# Editing a minibinder against a bacterial thioredoxin-like protein

The target is a bacterial thioredoxin-like fold domain-containing protein.

Target sequence: MKLIQVLGPGCAKCQALLKNAEEAVKQLGMDAHIEKVSDINMITSFGVMMTPALVVDGELKLQGKVATVDEIKRILAS

Starting binder: SNYSEEFSDKLLKKLEKIADKLIKKGVADKPEEEIIEEAKKEVIKEAGENADDDDDDDDYEYRLSIYENVYKIIQEKKKNN

The two are predicted to dock like this:
């Protein structure tokens, strides 16, 4: 089961990224837990310079944009 | 919505690298506003080729805090030089 974390202080872009991550997981049929992380200490601990950010199994995969569903699918399939 | 200046060591190391690049480019002697703008450009570059530069989004305060910390690091390095 993958852990997928969408990082941001509660912004609209963070919600859009979360929605796209949910759709990517659905399309892949993946066993994953998706959560939103708004705690600033947690966000900085991953070395995030720009929100929104996507963290998969503790690894920062992207930051500073709302990734498309297809981009997230590629990240999760690798 | 005032973010702490106590960033993680991992994040501070990334910001220090950006500060070093700006110092080498001769940015350190510019007015604060110009240093902040150069820090923004370099942070976007380091975040990824497709990171957006929209300062008006909901996470503006977090991004500004990042740029301001780069500025503070530059000032500390000037002081220790």
């Amino acid at each position: 089961m993958k852990l997928i974390q969408v990082l941001g202080p509660g912004c609209a872009k963070c919600q859009a990224l979360l929605k796209n991550a949910e759709e990517a997981v659905k399309q892949l049929g993946m066993d994953a837990h998706i959560e939103k992380v708004s705690d600033i200490n947690m966000i900085t601990s991953f070395g995030v310079m720009m929100t929104p950010a996507l963290v998969v199994d503790g690894e920062l995969k992207l930051q500073g944009k709302v990734a498309t569903v297809d981009e997230i699918k590629r990240i999760l399939a690798s | 919505s005032n973010y702490s200046e106590e960033f993680s060591d991992k994040l501070l190391k990334k910001l220090e690298k950006i500060a070093d690049k700006l110092i080498k480019k001769g940015v350190a002697d510019k007015p604060e506003e110009e240093i902040i703008e150069e820090a923004k450009k370099e942070v976007i570059k380091e975040a990824g080729e497709n990171a957006d530069d929209d300062d008006d989004d909901d996470d503006y305060e977090y991004r500004l805090s990042i740029y301001e910390n780069v500025y503070k690091i530059i000032q500390e390095k000037k002081k220790n030089n």

Every structure here is computed, and every binding outcome is inferred from those structures rather than measured.

## Around the target's Thr44

Round 1 puts aspartate in place of the binder's Ser8 and arginine in place of Tyr62. These edits would seem to leave predicted affinity far lower, so the starting design remains the running best. Ser8 hydrogen-bonds to the target's Thr44, while Tyr62 lies against the target's Ile40, Ile43, Thr44 and Thr51 and bonds to its Val48 backbone. The variant cannot be placed reliably on the target. Charges probably suit this uncharged surface poorly, though neither edit can be blamed alone.

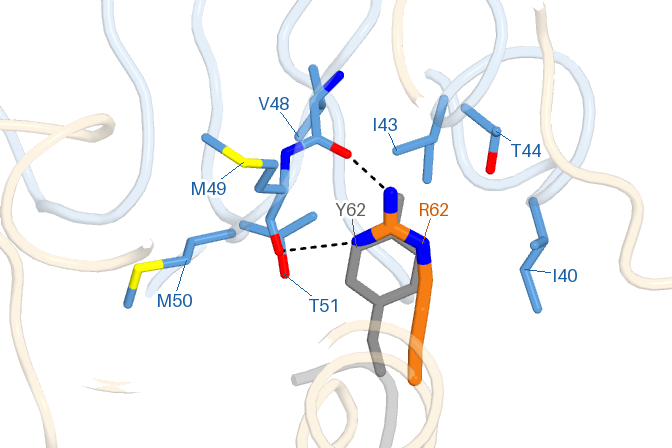
Arginine in place of Tyr62 near the target's Ile40, Ile43, Thr44 and Thr51, with the old side chain gray, the new one orange and target residues blue. Dashes in these pictures mark polar contacts in a single prediction; some don't hold up in repeat predictions, and the text doesn't count them.

## Near the target's Pro9, Cys11 and Lys13

Round 2 puts arginine in place of the binder's Ile44 and alanine in place of Asp52. Predicted affinity shows no real departure from the running best, and neither edit is kept. Arg44 only grazes the target's Met50, where isoleucine rested. Ala52 loses a salt bridge to the target's Lys13 but retains the backbone hydrogen bond to its Gly64, a kind of bond that needs no particular side chain.

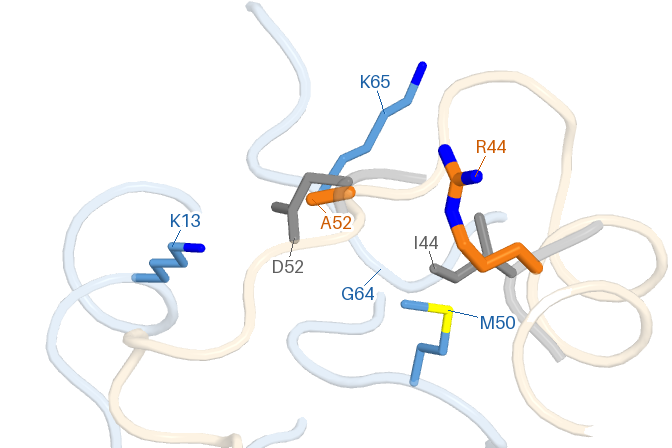
Alanine in place of Asp52 and arginine in place of Ile44, with the target's Lys13, Met50, Gly64 and Lys65.

Round 3 tries glutamine in place of the binder's Asp52 and histidine in place of Asp59. The pair seems not to matter for modelled binding and is dropped. Gln52 gives up the same salt bridge, while His59 keeps contact with the target's Pro9 and Thr51 and also reaches its Cys11, Lys13 and Pro52. Gains and losses may cancel, or both may count for little.

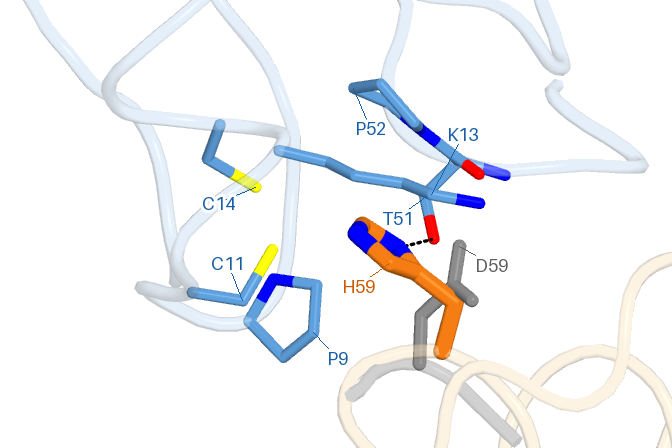
Histidine in place of Asp59, with the target's Pro9, Cys11, Lys13, Thr51 and Pro52.

In round 4, with methionine in place of the binder's Glu46 and isoleucine in place of Asp58, the target is expected to find an essentially unchanged partner. Met46 settles against the target's Met49, which glutamate hardly reached, and Ile58 touches the target's Pro9 as well as Cys11. The added nonpolar contact brings no evident benefit, and the running best stands.

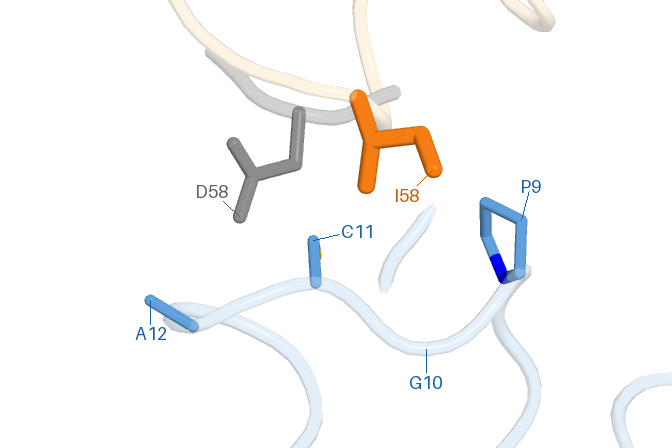
Isoleucine in place of Asp58, with the target's Pro9, Gly10, Cys11 and Ala12.

## Beside the target's Ile40

Round 5 puts tyrosine in place of the binder's Glu6 and aspartate in place of Glu76. Predicted binding increases, and both edits enter the running best. Glu6 had no lasting contact, whereas Tyr6 leans on the target's Ile40 and hydrogen-bonds through its own backbone to the target's Thr44. Position 76 has no stable target contact with either residue. Covering the hydrophobic Ile40 is the likelier explanation, although the edits are not tested separately.

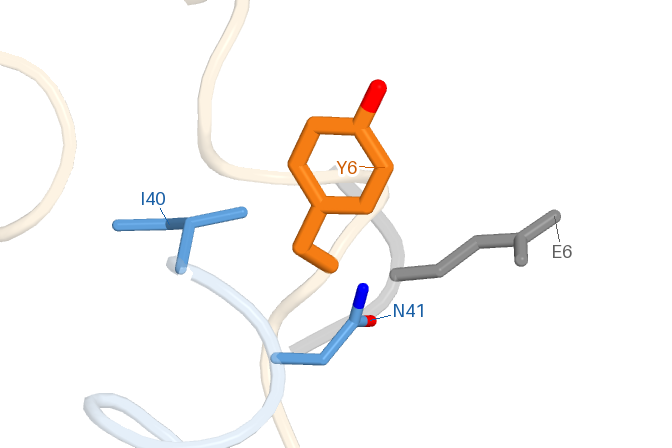
Tyrosine in place of Glu6, with the target's Ile40 and Asn41.

Round 6 brings lysine in place of the binder's Tyr6 and glutamate in place of Asp58. By prediction, this variant may well bind as tightly as the running best, which stays. Lys6 preserves the backbone bond and touches the target's Ile40 and Asn41, so its long carbon chain may stand in for the ring. Glu58 trades contacts with the target's Cys11 and Ala12 for one with its Pro9.

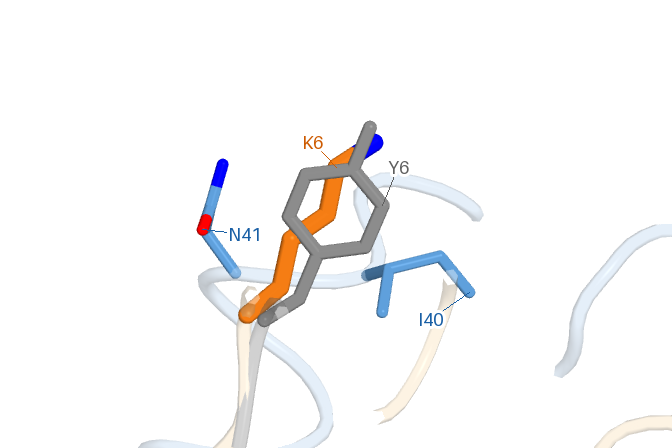
Lysine in place of Tyr6, with the target's Ile40 and Asn41.

Round 7 pairs lysine in place of the binder's Tyr6 with methionine in place of Leu64. This would seem to leave computed affinity where it was, and neither is kept. Lys6 again holds the target's Ile40 and Thr44, while position 64 makes no consistent contact before or after. An aromatic ring appears optional at position 6.

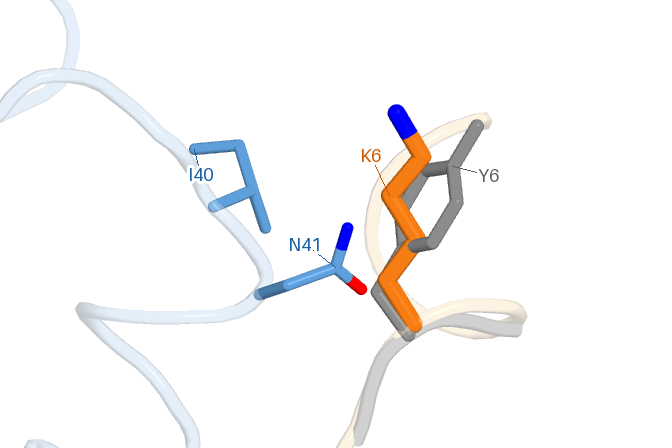
Lysine in place of Tyr6, beside the target's Ile40 and Asn41.

## The target's loops and the binder's periphery

Round 8 puts serine in place of the binder's Asn50 and asparagine in place of Asp59. Modelled affinity is about level with the running best, so both are set aside. Ser50 adds a hydrogen bond to the target's Lys65. Asn59 gains one to the target's Thr51 but loses the salt bridge that Asp59 now makes with its Lys13. These polar contacts look exchangeable.

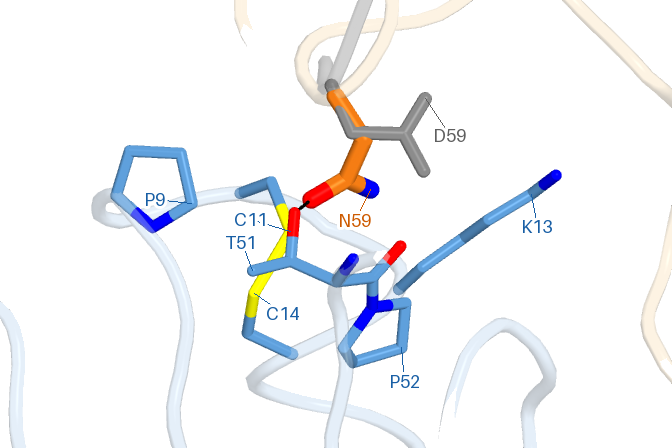
Asparagine in place of Asp59, with the target's Pro9, Lys13 and Thr51.

Round 9 tries phenylalanine in place of the binder's Tyr6 and valine in place of Ala47. They seem to make no difference to predicted binding and are not retained. Phe6 keeps tyrosine's contacts, suggesting that the hydroxyl is dispensable. Val47 reaches the target's Met49 in addition to Met50 and Gln63, while the binder's Asp54 loses its salt bridge to the target's Lys13.

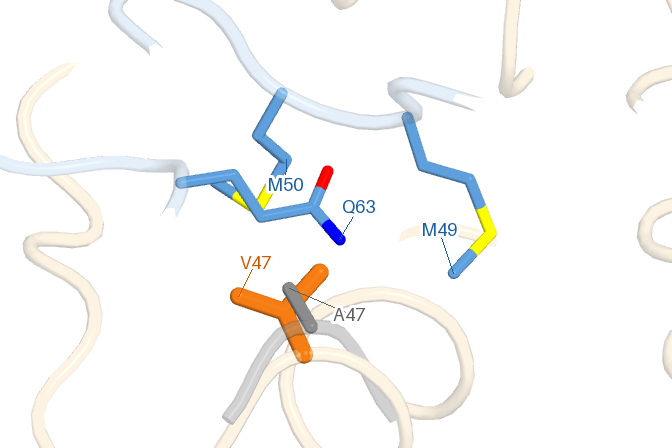
Valine in place of Ala47, with the target's Met49, Met50 and Gln63.

In round 10, alanine in place of the binder's Lys24 is expected to give the target much the same partner. Neither side chain engages the target in a sustained way, which probably explains the indifference. Lys24 stays.

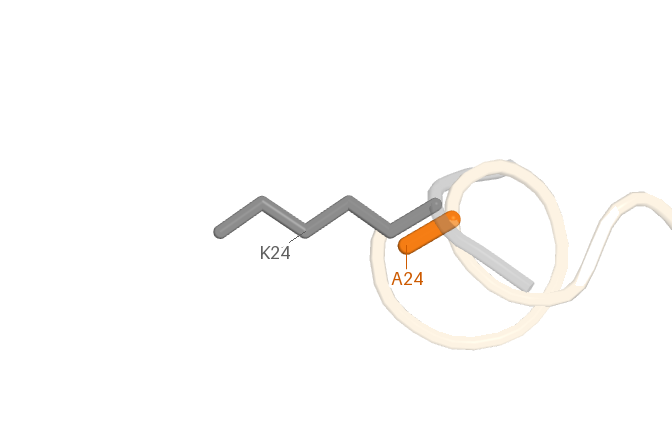
Alanine in place of Lys24, with no target residue near enough to draw.

Round 11 puts phenylalanine in place of both Tyr6 and Leu15 of the binder. Computed binding decreases, and the pair is discarded. Phe6 again preserves its contacts, but Phe15 only brushes the target's Met49, against which leucine nestled. The binder's Tyr62 also loses the target's Ile43, although its Glu46 and Ala51 gain the target's Met49 and Met50 respectively. Since Phe6 is tolerated in round 9, suspicion falls on position 15.

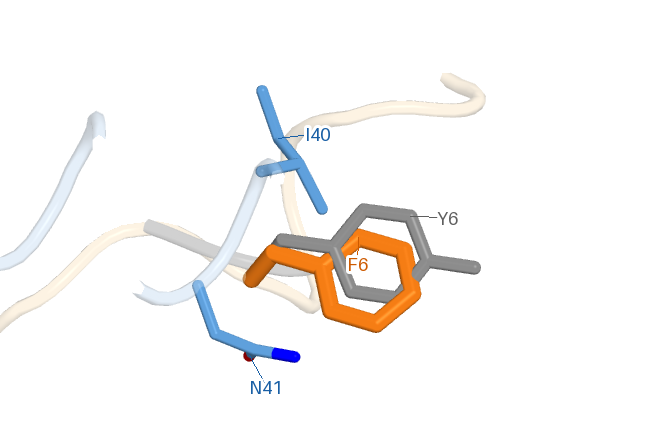
Phenylalanine in place of Tyr6, with the target's Ile40 and Asn41.

## On and around the target's Met49 and Met50

Round 12 brings isoleucine in place of the binder's Val43 and glutamate in place of Asn50. In the model, this variant may well bind as tightly as the running best, which is retained. Ile43 covers the target's Met49 and Met50 as valine does, though the binder's Ala47 slips off the latter. Glu50 forms a salt bridge with the target's Lys65 but sits near its Glu71, so repulsion may offset attraction.

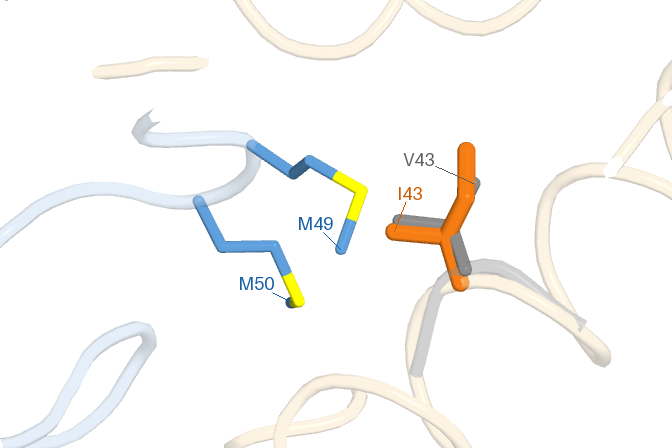
Isoleucine in place of Val43, with the target's Met49 and Met50.

Round 13 puts methionine in place of the binder's Arg63 and valine in place of Ile66. Together they would seem to leave predicted affinity higher, and both are carried forward. Arg63 hydrogen-bonded to the backbone of the target's Thr51 and Gly64, but held a positive charge near its Lys13. Met63 sheds the bonds and the charge while staying against the target's Met50. Val66, like isoleucine, touches the target's Met49. Relief of repulsion is plausible but unproven: the edits come together, and Arg63 also parts from the target's Lys13 in rounds 2 and 3 without a net gain.

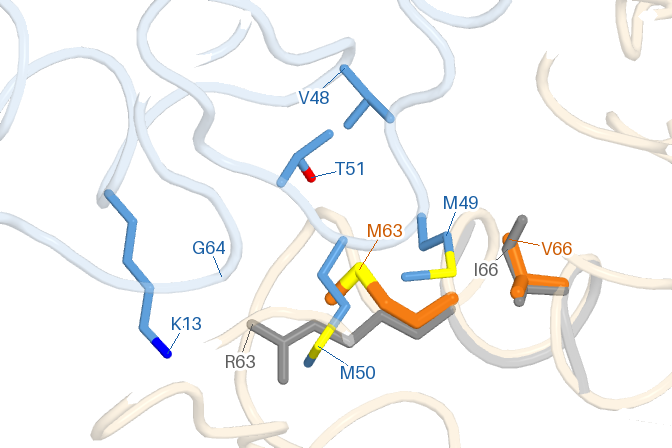
Methionine in place of Arg63 and valine in place of Ile66, with the target's Lys13, Met49, Met50, Thr51 and Gly64.

Round 14 tries arginine in place of the binder's Lys40. Predicted affinity improves over the running best, and the edit is kept. Neither residue has a stable contact with the target. The binder's Asp52 regains a salt bridge with the target's Lys13, so the effect may be indirect, but the contacts do not really explain it.

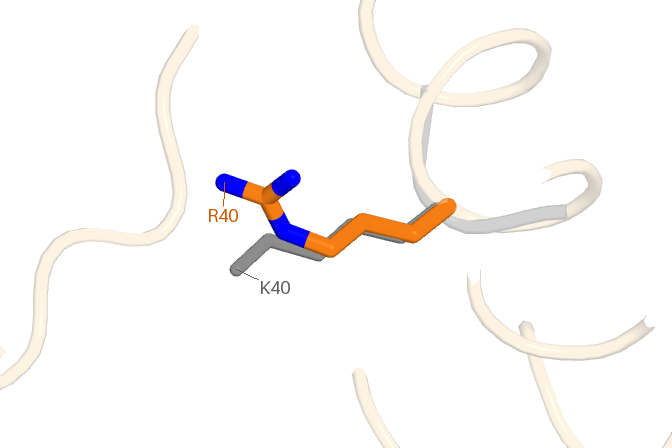
Arginine in place of Lys40, with no target residue near enough to draw.

Round 15 combines phenylalanine in place of the binder's Tyr6 with isoleucine in place of Val43. The pair seems immaterial to modelled binding and is left behind. Position 6 still meets the target's Ile40 and Thr44, and position 43 its Met49 and Met50, as one might expect of such similar side chains.

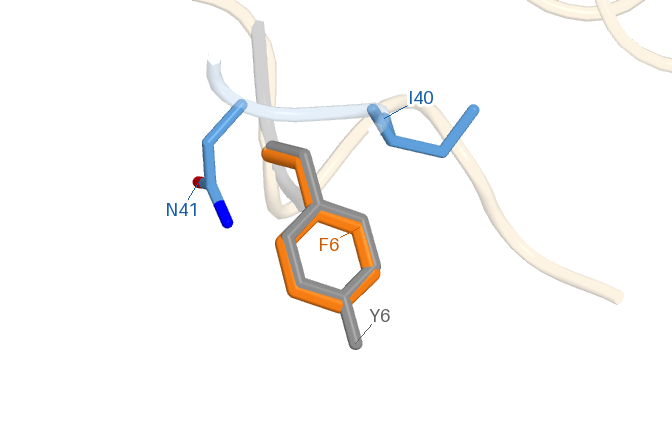
Phenylalanine in place of Tyr6, beside the target's Ile40 and Asn41.

In round 16, with phenylalanine in place of the binder's Leu15, the target is predicted to find a looser partner, so leucine stays. This time the ring does rest on the target's Met49, but the binder's Tyr62 no longer packs against the target's Val48. Tyr62 loses a contact in both Phe15 variants, suggesting that the bulkier, stiffer side chain disturbs the surrounding fit.

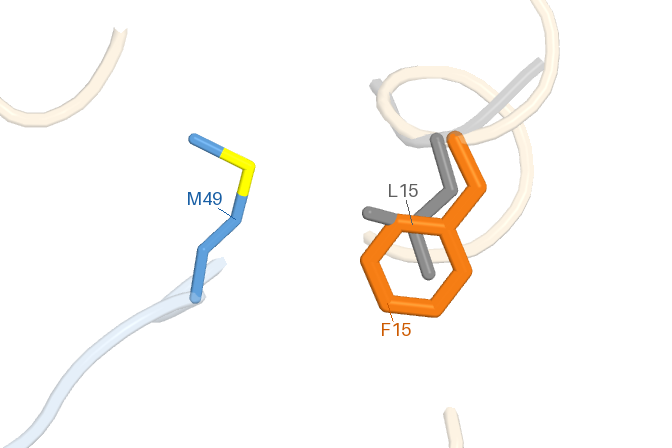
Phenylalanine in place of Leu15, with the target's Met49.

## The whole interface

The overall best design comes from round 14 and is predicted to bind far better than the start. It carries the new residues Tyr6, Arg40, Met63, Val66 and Asp76.

Final binder: SNYSEYFSDKLLKKLEKIADKLIKKGVADKPEEEIIEEARKEVIKEAGENADDDDDDDDYEYMLSVYENVYKIIQDKKKNN

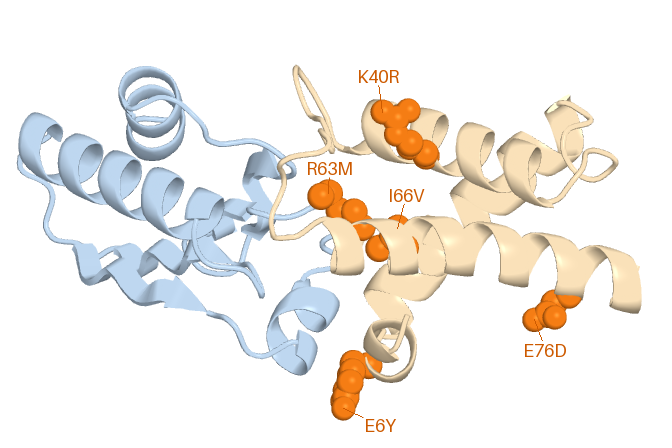
The final complex, with the target pale blue, the binder pale orange and side chains that differ from the start as orange spheres.

The predictions favor a binder that surrounds the target's Met49 and Met50 with nonpolar, nonaromatic side chains, here Leu11, Leu15, Val43, Ile44, Ala47, Met63 and Val66. They favor keeping the binder's Ser8 and Tyr62 against the target's Thr44, and giving position 6 a side chain that can lie on the target's Ile40, whether tyrosine, phenylalanine or lysine. They also prefer arginine to lysine at binder position 40, for unclear reasons.

They argue against phenylalanine at binder position 15, against aspartate at 8 together with arginine at 62 and, more tentatively, against a positive charge at 63 near the target's Lys13. Binder loop positions 50, 52, 58 and 59 accept the alternatives tried, but extra contacts there bring no predicted gain in affinity.